# Designing an antibody Fv against a PTS sugar transporter IIB subunit

A cysteine at the head of a short serine- and glycine-rich loop marks this site on the PTS sugar transporter subunit IIB from Erysipelotrichaceae.

Target sequence: MNVLLVCSGGVSASIFMKKLKQMAEEKKIKFQLKACSLSSVTNTDILLLSPQVAYAKRQLQVYVEDEAHLIQINNFDYASLNTNNVLNEIMNIYTKDMGCK

Starting Fv: VH: QVQLVQSGAEVKKPGASVKVSCKASGYTSTISYMNWVRQATGQGLEWMGGMHPKHGLAGYAQKFQGRVTMTTNTAISTAYMELSSLRSEDTAVYYCVRVDLLVSPDSLIEKSHPWGQGTLVTVSS VL: QSVLTQPPSASGTPGQRVTISCSGSSSNIGGNDVSWYQQLPGTAPKLLIYSNNKRLSGVPDRFSGSKSGTSASLAIGGLQSEDEADYYCAAGYDVDTDNGVFGGGTRLTVL

Co-folded model of the target and the binder:
């Protein structure tokens, strides 16, 4: 499962990615996590949006097969490095796809 | 109002390490990062990395990966930047910069203020 | 070199309006808030403008910022001799490379 974080600017994106990878590893969750800028976005299973790129949400929906696979990161979660909610949303999509099979 | 005071100038030989401190004082907001930026003499500003002092997580510019470590001692409100394997091109003024995250349900705004006074690190044989 | 392009120099006479440009791409200015810094000789940089067009408290209103597409601009109206300084724009960075994104700087001379 490929997860792509679309983000822009600041040290906060790099640190959020590190925190998210650490939490996924602690919970033994297997997915590929990469970051990109708006200009480098490609098709992916799940697309995460940092708060700074929220304005582009509608335009970015073409890169995922389902609107529910585009996740806007909560502003307070992003700022506080609370990755639990984002990770839970990712896992809800993953388990729903597995359940549909 | 937050003020940042950095440690004094340092002279180092190539291959050594330097550790610059940055002490914060005054009232502070709830959520902030500490960035580190350097400036070689007569040159522009170069971002090195930053860290979240509460979580102890740092993000480093690719150019400095493997040579830089950013840490904090929250008990004394002090951030540290350590640069190893120094070369002559590392001669620069090193600044700490506080970045406040102004968060609301509708926005997240970064405000890079204040800056420390700078620490000159000279690398010469 | 710097990801954001600024003219290396600019000049004006007291009372004039000067504009300093900052050109980037969709991966930095296009997707990020822009900040502007003033650096007086021998001192640390000082934040002037954040979030594209917001002045830091205490910055005179003759300083203004704007952003359009992948470019940003700092305007200084009513130019004064104390405005002679280096000016830097900054935006986000390309997260694929972790490059921090300062412009190369513009040296403003007040004639």
């Amino acid at each position: 499962m490929n997860v792509l974080l679309v983000c822009s600017g600041g040290v906060s994106a790099s640190i959020f990615m590190k925190k998210l990878k650490q939490m996924a590893e602690e919970k033994k969750i297997k997915f590929q996590l990469k970051a990109c800028s708006l200009s480098s976005v490609t098709n992916t299973d799940i697309l995460l949006l940092s708060p700074q790129v929220a304005y582009a949400k509608r335009q970015l929906q073409v890169y995922v097969e389902d609107e529910a696979h585009l996740i806007q990161i909560n502003n307070f979660d992003y700022a506080s490095l609370n990755t639990n909610n984002v990770l839970n949303e990712i896992m809800n999509i993953y388990t729903k796809d597995m359940g549909c099979k | 109002q937050v003020q940042l005071v950095q440690s004094g100038a340092e002279v180092k030989k190539p291959g050594a390490s330097v550790k610059v401190s940055c002490k914060a004082s005054g009232y502070t907001s709830t959520i902030s990062y500490m960035n580190w930026v350097r400036q070689a003499t007569g040159q522009g500003l170069e971002w090195m990395g930053g860290m979240h002092p509460k979580h102890g997580l740092a993000g480093y510019a690719q150019k400095f990966q493997g040579r830089v470590t950013m840490t904090t001692n929250t008990a004394i409100s002090t951030a540290y930047m350590e640069l190893s394997s120094l070369r002559s091109e590392d001669t620069a003024v090193y600044y700490c910069v506080r970045v406040d995250l102004l968060v609301s349900p509708d926005s997240l705004i970064e405000k890079s203020h204040p800056w420390g006074q700078g620490t000159l690190v000279t690398v010469s044989s | 070199q710097s990801v954001l392009t600024q003219p290396p120099s600019a000049s004006g006479t007291p009372g004039q309006r000067v504009t300093i440009s900052c050109s980037g791409s969709s991966s930095n200015i296009g997707g990020n808030d822009v900040s502007w810094y003033q650096q007086l000789p021998g001192t640390a940089p000082k934040l002037l403008i954040y979030s594209n067009n917001k002045r830091l408290s205490g910055v005179p209103d003759r300083f203004s910022g704007s952003k359009s597409g992948t470019s940003a601009s700092l305007a200084i109206g009513g130019l004064q001799s104390e405005d002679e300084a280096d000016y830097y724009c900054a935006a986000g960075y390309d997260v694929d490379t972790d490059n921090g994104v300062f412009g190369g700087g513009t040296r403003l001379t007040v004639l």

All structures and outcomes here are computed, and none has been checked by experiment. HC and LC mark the binder's heavy and light chains, each numbered sequentially; residues without a chain label belong to the target. Each trial mutates the incumbent, the best design so far, and is compared with it.

## Trial 1: HC Y to E at position 33, LC Y to F at position 93

HC Y33 rests against V11, S12 and I15, and LC Y93 against G9 and G10. The variant ranks far worse, with no reliable binding mode. A carboxylate probably suits the largely nonpolar patch poorly, though either mutation could be responsible.

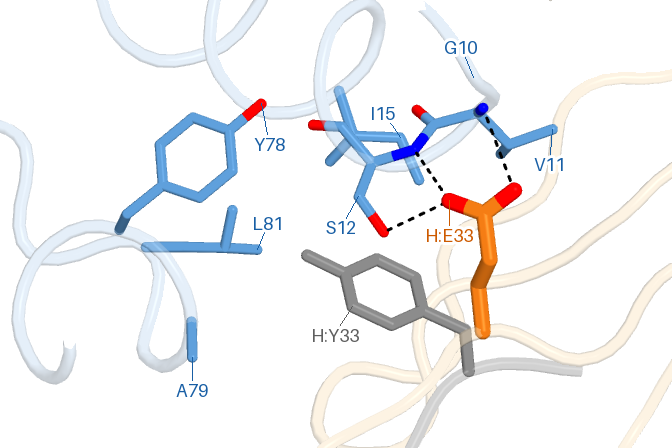
HC Y to E at position 33 near V11, S12 and I15, with the old side chain gray, the new orange and the target blue. Each close-up shows one of several predicted models, with close polar atoms joined by dashes; some don't hold up in repeat predictions, and the text doesn't count them.

## Trial 2: HC D to Y at position 106, HC S to R at position 107

Both original residues only graze N75. The prediction is essentially unchanged, and the incumbent stays. The larger replacements still just graze N75, suggesting that these positions lie at the rim, while HC L108 loses contact with A79.

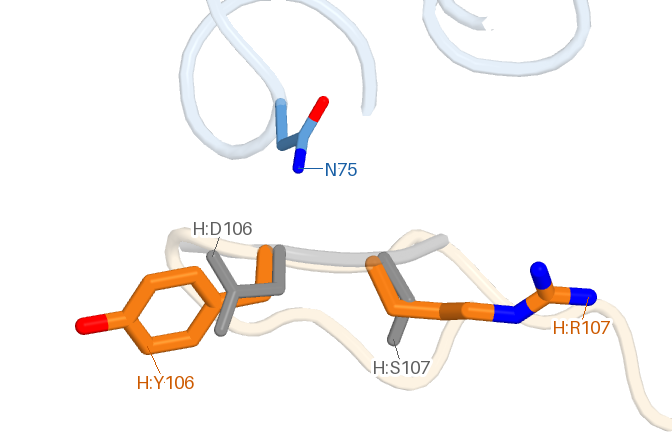
HC D to Y at position 106 and S to R at position 107, beside N75.

## Trial 3: HC L to G at position 108, LC G to H at position 31

HC L108 lies against P51 and A79; LC G31 skims S8, Q52, V53 and Y55. By the model, this pair is far less likely to bind, and it cannot be placed confidently. Glycine may remove needed packing, or histidine may crowd its neighbors.

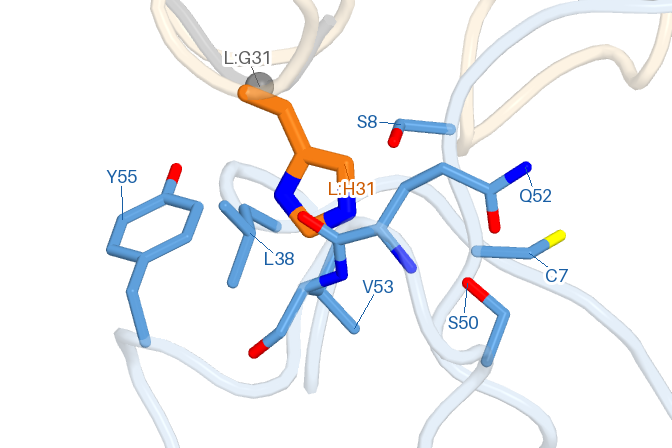
LC G to H at position 31, overlaid on the incumbent's pose near S8, Q52 and Y55.

## Trial 4: HC L to K at position 101, HC D to E at position 106

HC L101 covers A79, while HC D106 brushes N75. The variant comes out far behind in the prediction, without a dependable pose. Placing a charge against alanine is the likelier cause, since the other mutation is conservative and peripheral.

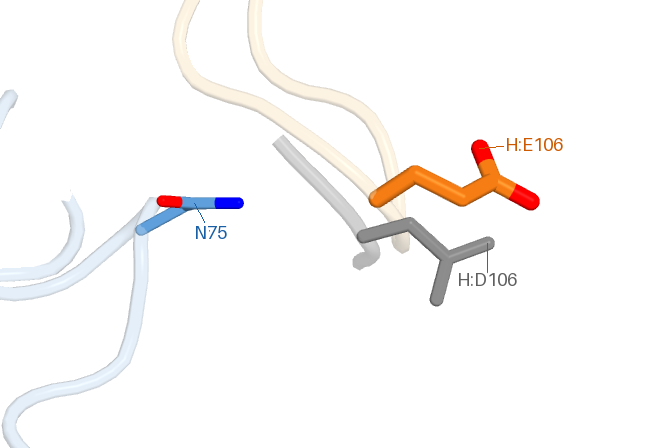
HC D to E at position 106, beside N75.

## Trial 5: HC Y to V at position 33, LC Y to L at position 93, LC D to E at position 98

The two tyrosines together cover G9 through S12 and I15; LC D98 has no lasting contact. These mutations are predicted to weaken binding greatly, and no convincing complex forms. Smaller aliphatic groups may fail to replace a ring's broad surface.

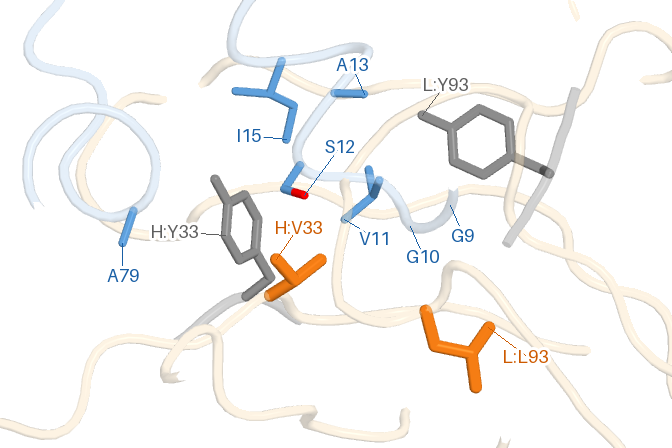
HC Y to V at position 33 and LC Y to L at position 93, overlaid on the incumbent's pose near G10, V11 and I15.

## Trial 6: HC L to V at position 108, LC D to P at position 33

HC L108 contacts P51 and A79, whereas LC D33 has no consistent partner. The variant ranks better and becomes the incumbent. HC V108 now nestles against P51, N75 and Y78, and LC P33 just reaches S8. Compact valine may fit this surface better, or proline may steady CDR-L1.

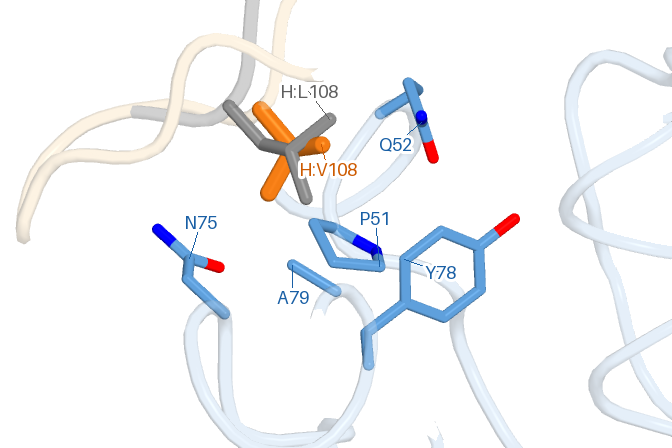
HC L to V at position 108, among P51, N75, Y78 and A79.

## Trial 7: HC P to H at position 105, HC D to L at position 106

HC P105 touches F76 and hydrogen-bonds through its backbone to N75, which HC D106 grazes. Predicted binding weakens sharply, leaving the pose uncertain. Proline restricts the backbone, so losing it may disturb the CDR-H3 turn that meets N75.

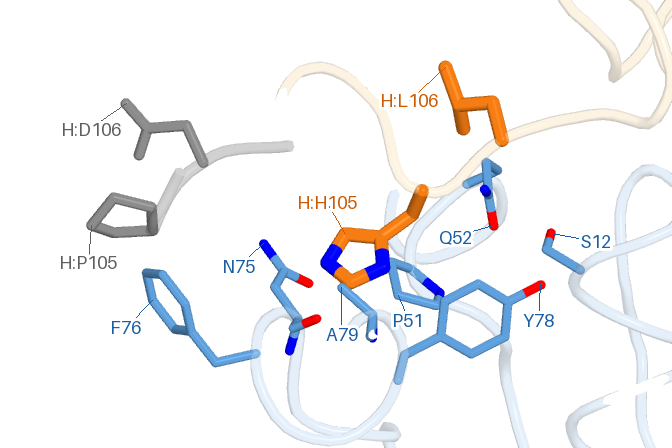
HC P to H at position 105 and D to L at position 106, overlaid on the incumbent's pose near N75 and F76.

## Trial 8: HC G to S at position 59, LC G to D at position 31

HC G59 lightly touches S14, I15 and K18; LC G31 skims S8 and Y55. This pair comes out ahead in the prediction and is carried forward. HC S59 hydrogen-bonds to S14. LC D31 lies along S37, L38 and S39, bonding to both serines and the S39 backbone. These polar contacts plausibly outweigh the packing lost between HC P105 and F76.

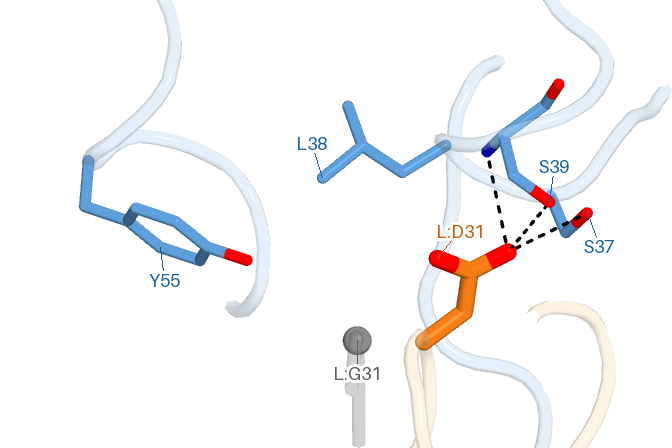
LC G to D at position 31, beside S37, L38 and S39.

## Trial 9: HC Y to F at position 33, HC V to Y at position 103

HC Y33 covers V11, S12 and I15, and HC V103 meets N75, F76 and A79. The variant ranks far worse and has no trustworthy pose. The missing hydroxyl may matter, or the new tyrosine may be too bulky.

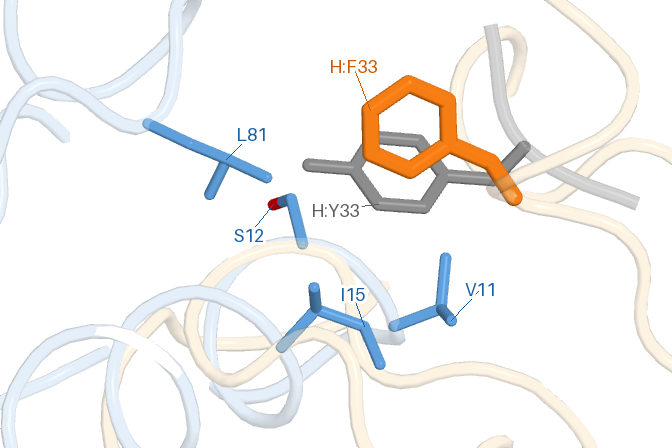
HC Y to F at position 33, overlaid on the incumbent's pose near V11, S12 and I15.

## Trial 10: HC Y to P at position 33, LC P to S at position 33

HC Y33 sits on the same helical patch, while LC P33 brushes S8. The model finds binding far less likely and settles on no clear arrangement. Losing the tyrosine is the probable cause, as proline offers neither its reach nor a backbone NH.

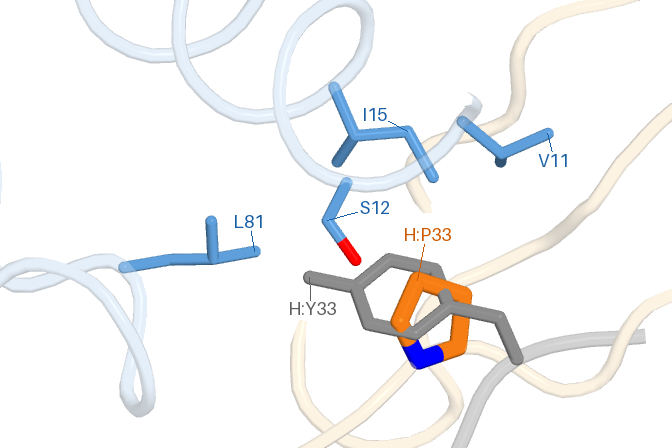
HC Y to P at position 33, near V11, S12 and I15.

## Trial 11: LC D to G at position 31, LC D to E at position 96

LC D31 bonds to S37 and S39; LC D96 scarcely reaches A35 and S37. The variant ranks about level, so the incumbent stays. LC G31 only grazes S8, and HC S59 loses its bond to S14, but LC E96 now contacts A35 and bonds to its backbone. Gains and losses may cancel.

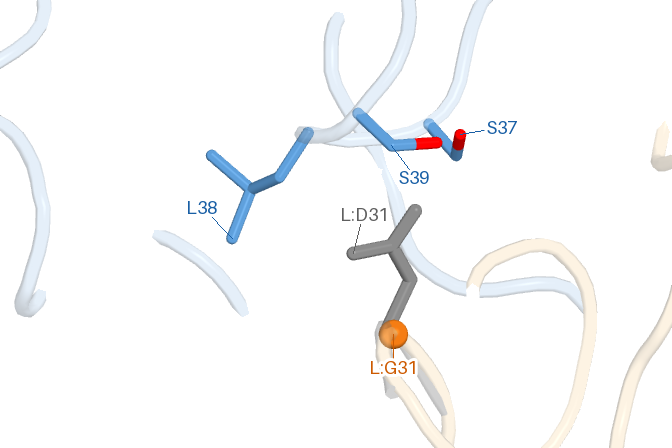
LC D to G at position 31, beside S37, L38 and S39.

## Trial 12: HC D to S at position 106, LC Y to S at position 93, LC D to E at position 96

HC D106 grazes N75, LC Y93 rests on G10, and LC D96 skims A35 and S37. The trio is predicted to strengthen binding and is kept.

Both new serines make only slight contact, while the longer LC E96 again reaches the A35 backbone. Nearby, LC V95 gains packing against A13 and S14 and a backbone hydrogen bond to S14. Removing the ring may let CDR-L3 settle closer, although no single mutation can be credited.

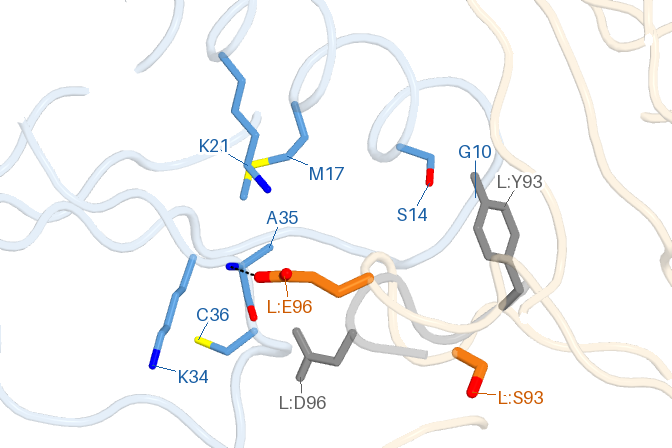
LC D to E at position 96 and Y to S at position 93, near G10, S14 and A35.

## Trial 13: HC A to D at position 58, LC S to M at position 26

HC A58 brushes I15 and K18, and LC S26 hydrogen-bonds to S39. The variant falls far behind in the prediction, with no reliable placement. Methionine lacks serine's bonding hydroxyl, and aspartate may sit poorly beside I15 despite the nearby lysine.

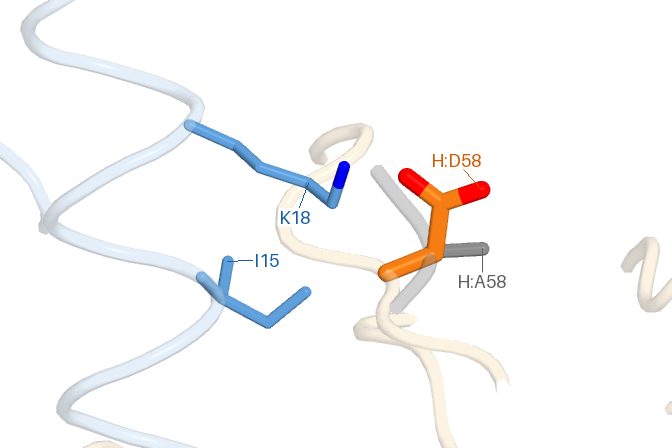
HC A to D at position 58, overlaid on the incumbent's pose near I15 and K18.

## Trial 14: HC H to M at position 52, HC A to F at position 58

HC H52 leans on L81, while HC A58 skims I15 and K18. This pair ranks far worse. HC M52 contacts I15 instead of L81, and HC F58 finds no steady partner. HC V103 also loses A79, and LC V95 its bond to S14, suggesting a shift across the interface.

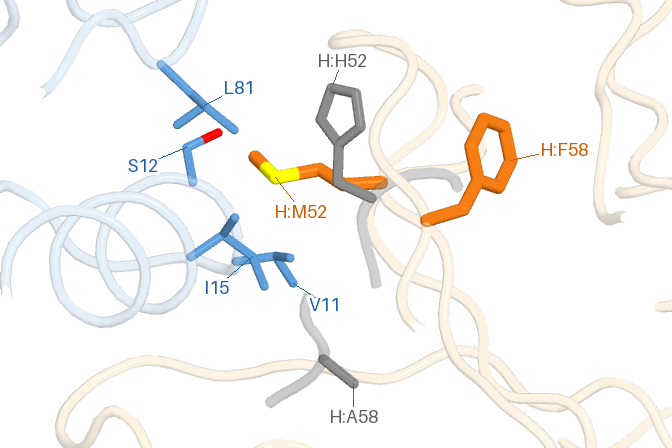
HC H to M at position 52 and A to F at position 58, with I15 and L81.

## Trial 15: HC S to G at position 59, HC S to Y at position 104, LC P to E at position 33

HC S59 by now only grazes S14, I15 and K18. The HC S104 backbone bonds to N75, and LC P33 brushes S8. By the model, the variant is much less likely to bind, and its pose is unresolved. Altered loop shapes are possible, but the contacts identify no cause.

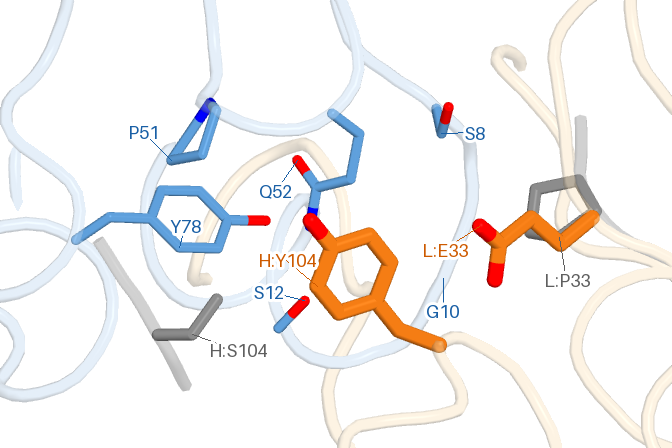
HC S to Y at position 104 and LC P to E at position 33, overlaid on the incumbent's pose near S8, P51 and Q52.

## Trial 16: HC N to M at position 35, LC N to P at position 99

HC N35 lightly touches V11. LC N99 lies against G10 and V11, bonding to S14 and, backbone to backbone, to G10. The ranking hardly moves, and neither mutation is kept.

HC M35 makes no lasting contact. LC P99 retains the G10 bond and touches S14 without bonding. HC V108 gains a backbone bond to Q52 and LC E96 a salt bridge to K21, while HC V103 loses A79, apparently an even exchange.

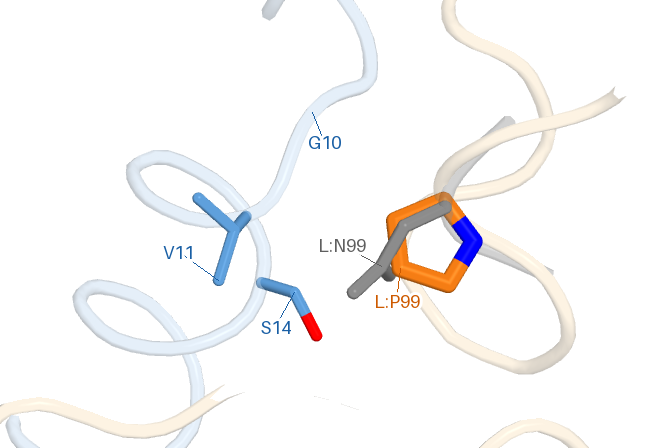
LC N to P at position 99, beside G10, V11 and S14.

## Trial 17: HC P to T at position 105, LC D to I at position 31

The HC P105 backbone bonds to N75, and LC D31 to S37 and S39. Binding is predicted to weaken greatly. HC T105 keeps its bond, and HC A58 gains a backbone bond to K18, but LC I31 merely rests on S37 and L38. Unlike glycine, isoleucine may cover a serine hydroxyl without satisfying it; lost proline rigidity could also contribute.

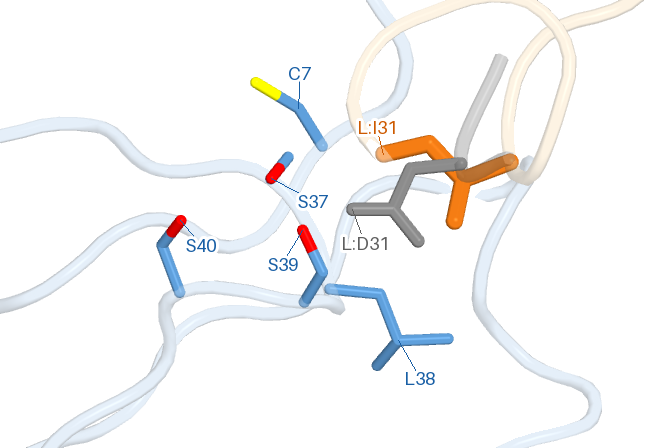
LC D to I at position 31, beside S37, L38 and S39.

## The final design

The best design comes from trial 12 and ranks far better than the start. It carries HC S59, HC S106, HC V108, LC D31, LC P33, LC S93 and LC E96.

Final sequence: VH: QVQLVQSGAEVKKPGASVKVSCKASGYTSTISYMNWVRQATGQGLEWMGGMHPKHGLASYAQKFQGRVTMTTNTAISTAYMELSSLRSEDTAVYYCVRVDLLVSPSSVIEKSHPWGQGTLVTVSS VL: QSVLTQPPSASGTPGQRVTISCSGSSSNIGDNPVSWYQQLPGTAPKLLIYSNNKRLSGVPDRFSGSKSGTSASLAIGGLQSEDEADYYCAAGSDVETDNGVFGGGTRLTVL

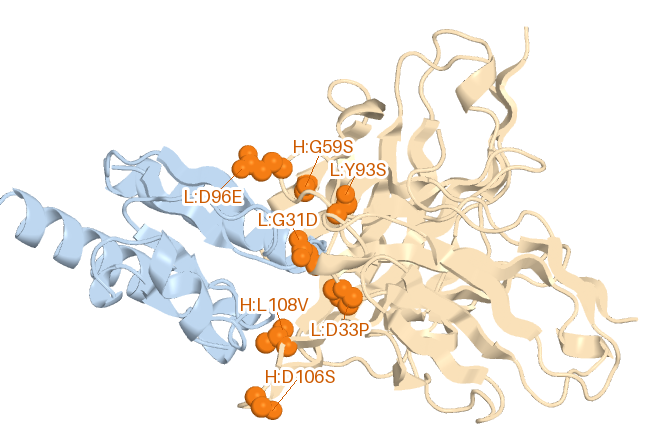
The final complex, with the target pale blue, the binder pale orange and mutated side chains as orange spheres.

## What this target wants

The predictions favor uncharged packing on the helices: HC Y33 over V11, S12 and I15, HC H52 against L81, aliphatic HC L101 and HC V103 around A79, and compact HC V108 against P51 and Y78. LC V95 covers C7.

They also favor hydrogen-bond partners for the target's serines and exposed backbone: HC E110 at V11 and S12, LC D31 at S37 and S39, LC S26 at S39, and LC E96 at A35. The backbones of HC S104 and HC P105 hold N75, while neighboring HC positions 106 and 107 appear tolerant.

The predictions disfavor combinations that replace HC Y33 or HC P105, put a charge at HC position 101, strip the side chain from HC position 108, or enlarge HC positions 58, 103 or 104. Because mutations always come in groups here, each single-position preference remains an inference.